The surface this binder covers is formed mostly by two helical stretches of its target, a DUF1987 domain-containing protein from a Bacteroidota bacterium. One stretch presents a threonine, a serine and a lysine, with aromatic residues nearby. The other mixes acidic side chains with hydrophobic ones. The binder is a 63-residue minibinder with three helices. Every structure and outcome described here is computed, and nothing has been measured.

Target sequence: MKPLIIKETNKTPRVVIDPTDGVIEIKGKSIPEDGSIFFNPILRELDRFGLNMSGKTRVNVQLEYFNTNSSKYIYQIFKKLEAMHRQDRPVQINWYYEQDDWDLQEAGEDYQSILKIPFKMIEIQGEEE

Starting binder: NMEHVRLFLKAYKMNPDELAVYIKELEGEVKYLEEKGAEEQTIKDYKLILQVAQEQYEEKKAQ

Co-folded model of the target and the binder:
Amino acid sequence: MKPLIIKETNKTPRVVIDPTDGVIEIKGKSIPEDGSIFFNPILRELDRFGLNMSGKTRVNVQLEYFNTNSSKYIYQIFKKLEAMHRQDRPVQINWYYEQDDWDLQEAGEDYQSILKIPFKMIEIQGEEE
Amino acid sequence: NMEHVRLFLKAYKMNPDELAVYIKELEGEVKYLEEKGAEEQTIKDYKLILQVAQEQYEEKKAQ
């Protein structure tokens, strides 16, 4: 099975969906002008991913910044992952946030409280001057 | 805007009584922003937040 790989831009994150390795990565900034154009292919691939996976899925999310429209699609992504988990397809979400990025930390905590899946908050060190 | 993201996610954490109040606040905020000619993206964000709050209210009220 071929992974979906979307290259990072100044407005959209890098996305990897790899059913063979059980890895999903979303990394970068998410401020697309039209979230549906960017996210709908990702949502479709997740539906295919759920049909073809075996074993545990690790979902690594490391967003620097995202807008409200993206938060809707991120929620939809997480709900699809939650549905997989409820069907005995184990999912672990890892939410990475830099030290002192309280907005990103609190956003992750909000998603964590809303969802019923393993959702880990992982602090990473920002580079010091 | 991460402030707007936080307002968006807040709706998922509320019970129906809290949502009823939140919806009224959001309706007033949208009306205010439109009357003041606020930035289009700000109005869109609040309308999205309002839409989600309304959807959550109906879903949770039915439980």
């Amino acid at each position: 099975m071929k992974p979906l790989i979307i290259k990072e831009t100044n407005k959209t994150p890098r996305v990897v969906i790899d059913p063979t390795d059980g890895v999903i990565e979303i990394k970068g900034k998410s401020i697309p002008e039209d979230g549906s154009i960017f996210f709908n292919p990702i949502l479709r691939e997740l539906d295919r991913f759920g049909l073809n996976m075996s074993g545990k899925t690790r979902v690594n999310v490391q967003l620097e910044y995202f807008n409200t429209n993206s938060s809707k699609y991120i929620y939809q992504i997480f709900k699809k992952l939650e549905a997989m988990h409820r069907q005995d397809r184990p999912v672990q979400i890892n939410w990475y946030y830099e030290q002192d990025d309280w907005d990103l930390q609190e956003a992750g905590e909000d998603y964590q409280s809303i969802l019923k899946i393993p959702f880990k908050m992982i602090e990473i060190q920002g580079e010091e001057e | 805007n991460m402030e707007h993201v936080r307002l968006f996610l807040k709706a998922y954490k509320m019970n129906p009584d809290e949502l009823a109040v939140y919806i009224k606040e959001l309706e007033g905020e949208v009306k205010y922003l439109e009357e003041k000619g606020a930035e289009e993206q700000t109005i869109k964000d609040y309308k999205l937040i309002l839409q989600v709050a309304q959807e959550q209210y109906e879903e949770k009220k039915a439980q």

Helix 1 of the starting binder makes most of the contacts. Its M2 lies against the target's Y65, F66, D103 and L104, V5 against F66, N67 and S71, and F8 against T68, S71 and K72. Farther along, the binder's L9 meets the target's A107, D110, Y111 and I114, and Y12 rests on Y75 and I114. The binder's R6 forms salt bridges with the target's E106 and D110, and K13 also pairs with D110. From helix 3, D45 and L48 reach the target's T68.

Each mutant is built on the working design, the best one so far, and compared with it. Mutations always refer to the binder.

The first mutant, L9H/K13Q, is predicted to bind more weakly. Histidine puts a polar ring where leucine sat among the target's A107, Y111 and I114, and glutamine lacks the charge that paired K13 with the target's D110. Either could be costly, but the mutant has no reliable pose, and the two effects cannot be separated.

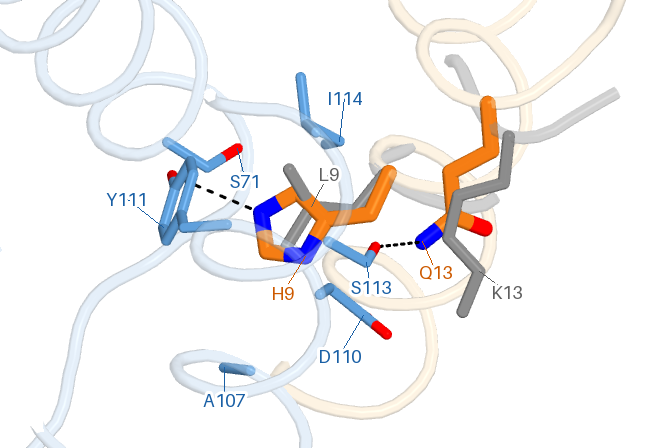
L9H/K13Q near the target's A107, D110, Y111 and I114, with old side chains in gray, new ones in orange and target residues in blue. Only one of the repeated predictions is pictured each time, with dashes for its possible hydrogen bonds; some don't hold up in repeat predictions, and the text doesn't count them.

L9F/D45L is predicted to diminish binding sharply. Phenylalanine keeps position 9 hydrophobic but is bulkier and stiffer than leucine, while D45L removes a polar neighbor of the target's T68. Crowding and a lost polar partner are both plausible causes, and there is no dependable model of the complex to decide between them.

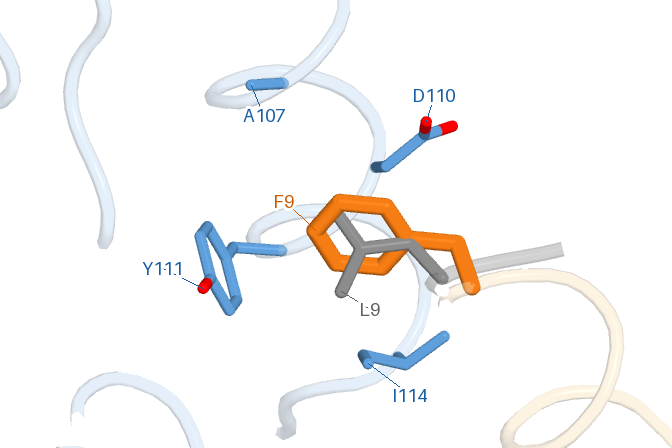
L9F beside the target's A107, D110, Y111 and I114.

On helix 3, L48G is predicted to be damaging. The leucine lay against the target's T68, and glycine has no side chain to offer in its place. Glycine also tends to loosen a helix, so the cost may come from the fold as well as the contact. The mutant's position on the target is uncertain.

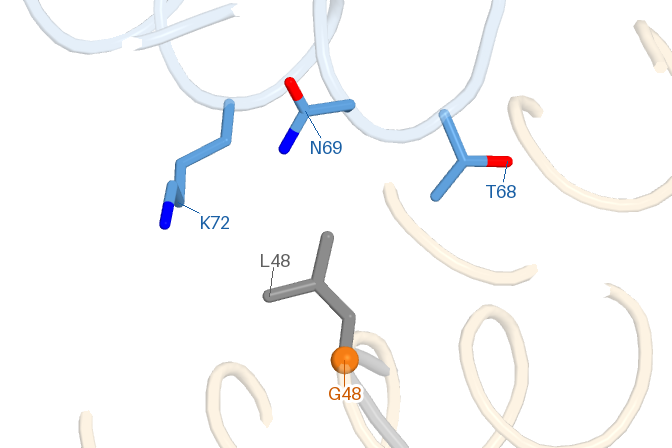
L48G with the target's T68, N69 and K72.

With M2E, the binder is predicted to bind more weakly. Methionine spread across the target's Y65, F66, D103 and L104, whereas glutamate keeps only D103 and sets one negative charge beside another. The binder's R6 also loses its packing against the target's E106. Lost hydrophobic contact and charge repulsion probably both contribute, and the working design keeps its methionine.

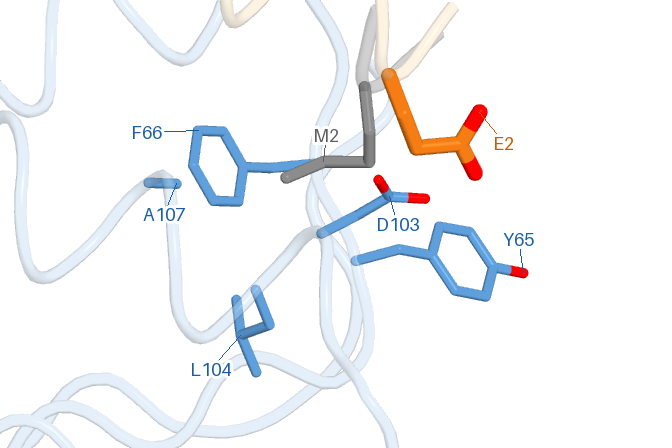
M2E among the target's Y65, F66, D103 and L104.

K13Y is predicted to diminish binding. Lysine does two jobs here, laying its hydrocarbon stem on the target's I114 and offering its charged tip to D110. Tyrosine might manage the first but cannot form a salt bridge. No trustworthy pose emerges, yet this single change suggests that the positive charge is worth keeping.

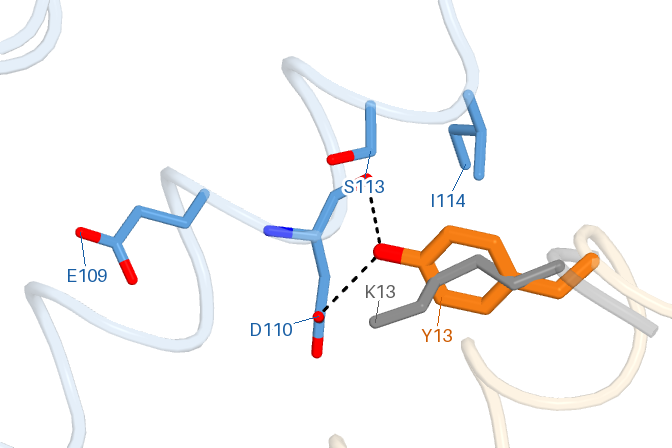
K13Y near the target's D110, S113 and I114.

H4R is predicted to boost binding, and it joins the working design. Histidine and arginine alike only graze the target's T68, so the contacts do not explain the gain. Arginine is more reliably charged and more at home in a helix than histidine, and either property might help at the edge of the interface.

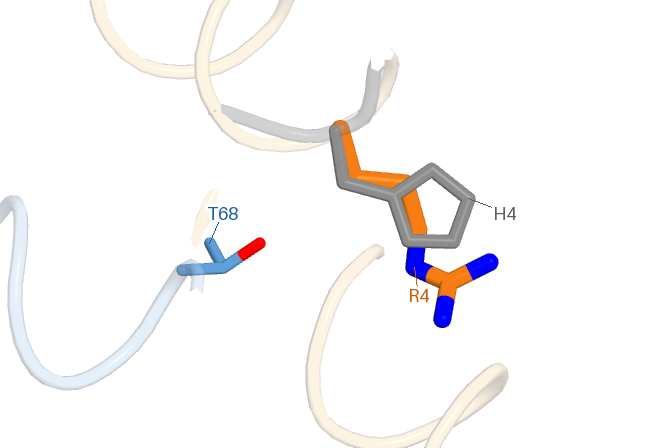
H4R next to the target's T68.

L48Y is predicted to be severely damaging. The tyrosine rests on the target's K72, leaving the T68 contact that leucine made. Helix 1 suffers too: the binder's M2, F8 and L9 lose touch with the target's L104, T68 and I114, respectively. Such scattered losses suggest that the large ring shifts how the whole binder sits.

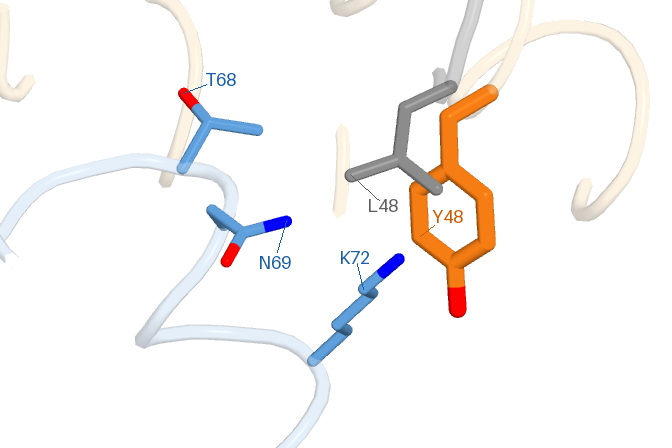
L48Y with the target's T68, N69 and K72.

The pair I23V/T42V is predicted to be advantageous, and both mutations are carried forward. Neither position, one on helix 2 and one on helix 3, makes lasting contact with the target before or after. The first change trims a hydrophobic side chain and the second swaps a hydroxyl for a methyl group. Any benefit presumably works through the binder's own structure, and neither can claim it alone.

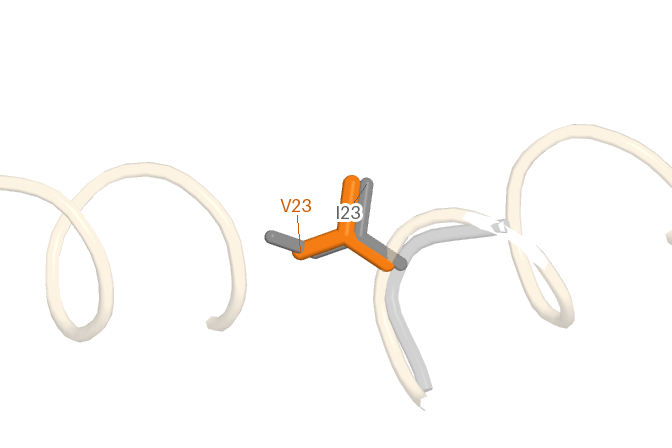
I23V, with no target residue close enough to draw.

The L48F mutant is predicted to bind far more weakly. Phenylalanine keeps the contact with the target's T68 and adds K72, but the binder's F8 and D45 come away from T68, and L9 from the target's I114. The resemblance to L48Y points to the bulk of the ring, more than tyrosine's hydroxyl, as the problem. With glycine also unfavorable, position 48 appears to suit a medium-sized side chain.

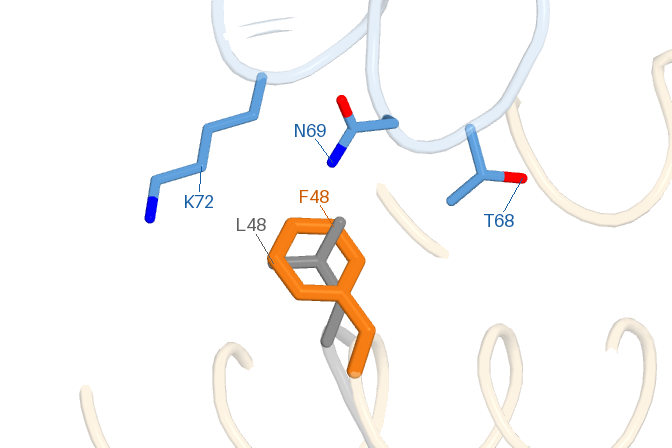
L48F against the target's T68 and K72, with N69 nearby.

R4Q is predicted to diminish binding greatly, so the arginine stays. Glutamine brushes the target's T68 just as arginine does, and again the contacts offer no explanation. Because glutamine also suits a helix, positive charge seems a likelier reason for arginine's advantage over both glutamine and histidine, although no salt bridge to the target appears.

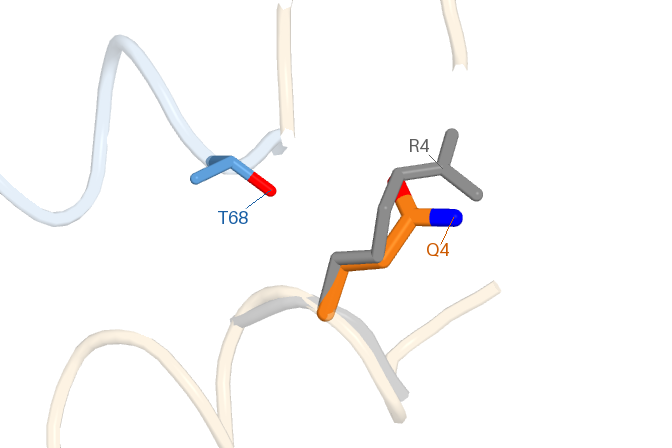
R4Q next to the target's T68.

F8L is predicted to boost binding and enters the working design. Leucine holds on to the target's T68 and K72 while giving up S71. Around it, the binder's L48 now reaches the target's N69, I49 reaches T68, and K13 packs against D110, though L9 loses the target's I114. The smaller side chain may let helix 3 settle closer to the target, which would fit the trouble with aromatic rings at position 48.

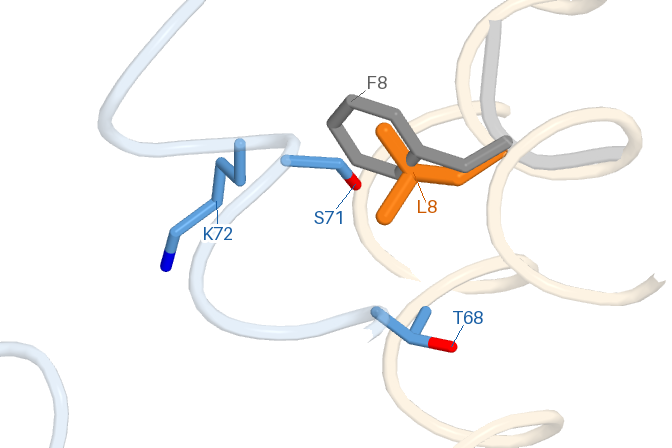
F8L beside the target's T68, S71 and K72.

E59I is predicted to be tolerated, with no clear change in binding. This position near the end of helix 3 stays clear of the target as either glutamate or isoleucine, so the added hydrophobic surface has no target partner. The mutation is not kept.

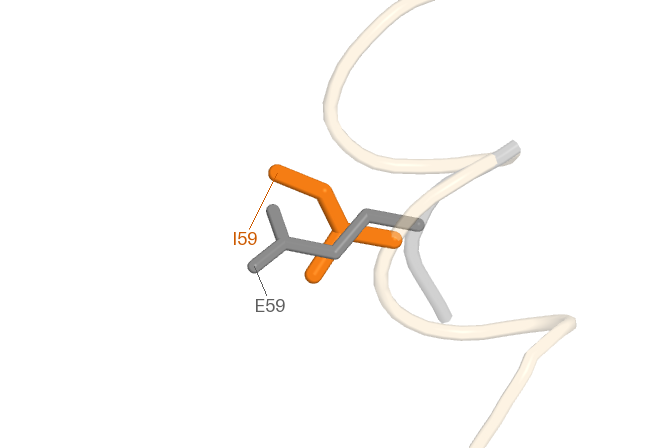
E59I, with no target residue within drawing range.

L33V is likewise predicted to be neutral and is left behind. Neither leucine nor the shorter valine engages the target from this spot on helix 2, and the binder appears to accommodate both.

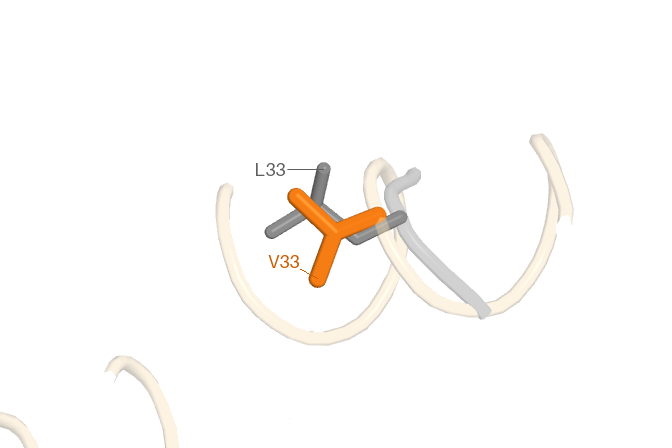
L33V, shown without target residues because none is close enough.

L8N/Y12R is predicted to be very damaging. Asparagine replaces the leucine lying on the target's T68 and K72, and arginine replaces the ring lying on Y75 and I114. The mutant cannot be placed on the target with confidence. Making both packing positions strongly polar probably strips away too much hydrophobic contact, though the share of each is unknown.

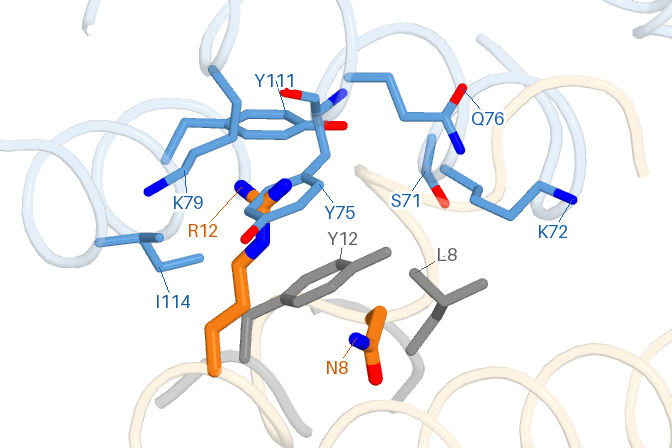
L8N/Y12R laid onto the earlier design's pose, near the target's S71, K72, Y75, Y111 and I114.

For G28A/E29I, binding is predicted to stay about the same. Both positions lie on helix 2 and make no sustained contact with the target. Alanine generally supports a helix better than glycine, but the pair shows no net benefit and is not adopted.

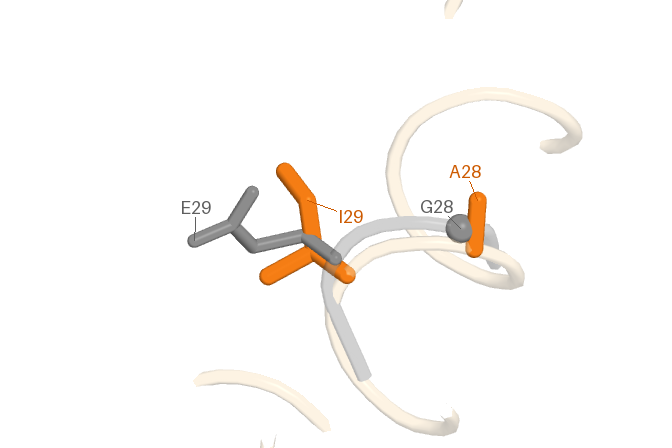
G28A/E29I, with no target residue near enough to show.

The L8M/K13E mutant is predicted to bind much more weakly. Methionine keeps the target's T68 but loses K72. Glutamate still touches the target's I114 and gains a hydrogen bond to S113, but it replaces the salt bridge to D110 with a meeting of like charges. The binder's D45 also loses its hydrogen bond to the target's T68. Charge reversal is a natural suspect given K13Y, although the methionine may contribute as well.

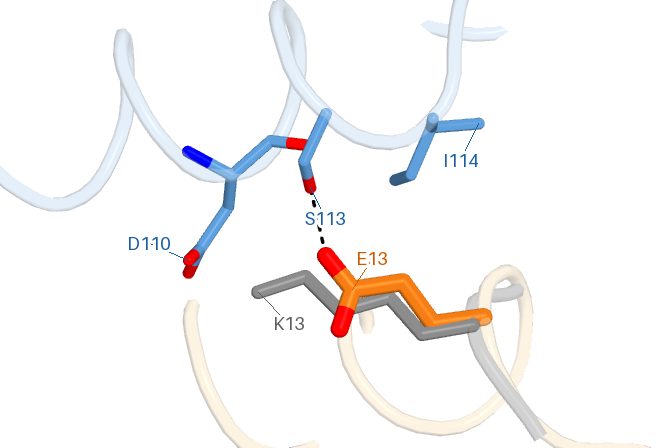
K13E near the target's D110, S113 and I114.

N1S/L33V is predicted to leave binding essentially unchanged. Serine at the binder's tip just skims the target's D103, where asparagine had no regular partner, and V33 again stays off the interface. So light a touch seems to add little, and neither mutation is retained.

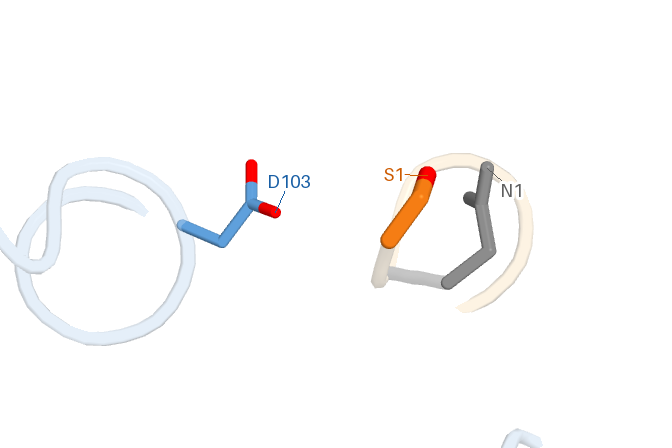
N1S near the target's D103.

V52A is predicted to diminish binding. Valine on helix 3 leans against the target's K72, and alanine no longer holds that contact. The binder's D45 loses its hydrogen bond to the target's T68 and I49 loses its packing there, while L9 gains a contact with the target's A107. The valine probably helps steady helix 3 on the target, and it stays.

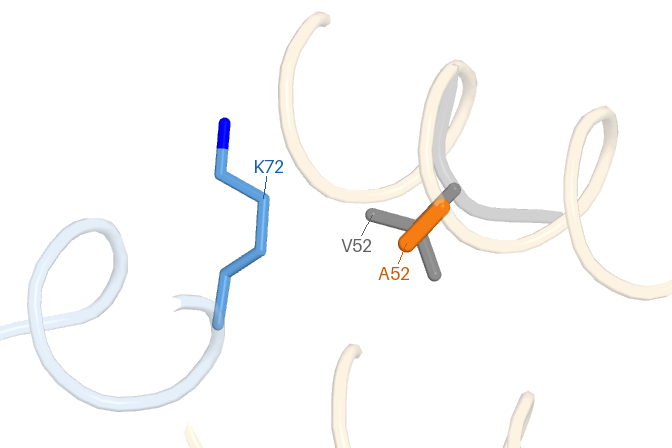
V52A beside the target's K72.

E40K/Q51E is predicted to be tolerated but brings no clear gain, so it is not taken up. It reverses one charge on helix 3 and introduces another, at positions with no persistent target contact. Unlike the acids placed near the target's D103 and D110, these charges have no close neighbor across the interface.

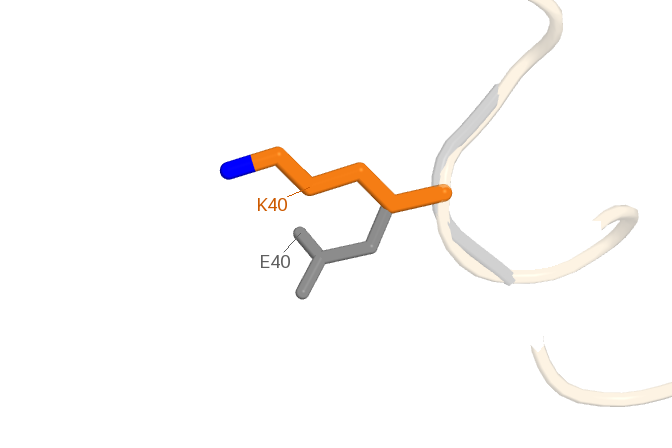
E40K, with no target residue close enough to be shown.

The best design overall carries H4R/F8L/I23V/T42V. It is predicted to bind far more tightly than the starting binder, and its interface is modelled with confidence.

Final binder: NMERVRLLLKAYKMNPDELAVYVKELEGEVKYLEEKGAEEQVIKDYKLILQVAQEQYEEKKAQ

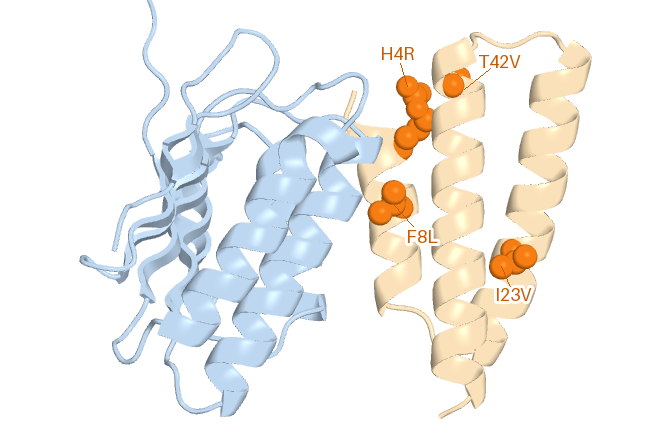
The whole final complex, with the target in pale blue, the binder in pale orange and the side chains that differ from the start as orange spheres.

For this target, the predictions favor a binder helix with a hydrophobic face and positive charges alongside it. In the final model, the binder's M2 and V5 cover the target's F66, L8 lies on T68 and K72, L9 meets Y111, and Y12 rests on Y75 and I114. Leucine is preferred to phenylalanine at position 8. The case for keeping L9 and Y12 is less direct, since they were changed only in pairs with other mutations. The target's E106 and D110 are met by the binder's R6, which was never varied, and D110 also by K13, which fares better than tyrosine. Arginine is favored at binder position 4, and the V23/V42 pair is favored away from the interface, both for reasons the contacts do not reveal.

On the binder's helix 3, the predictions favor medium-sized aliphatic side chains, L48 and V52, against the target's T68, N69 and K72, with I49 packing on T68 and D45 hydrogen bonding to it. They argue against aromatic rings or glycine at binder position 48, against shrinking V52, and against acidic side chains facing the target's D103 or D110.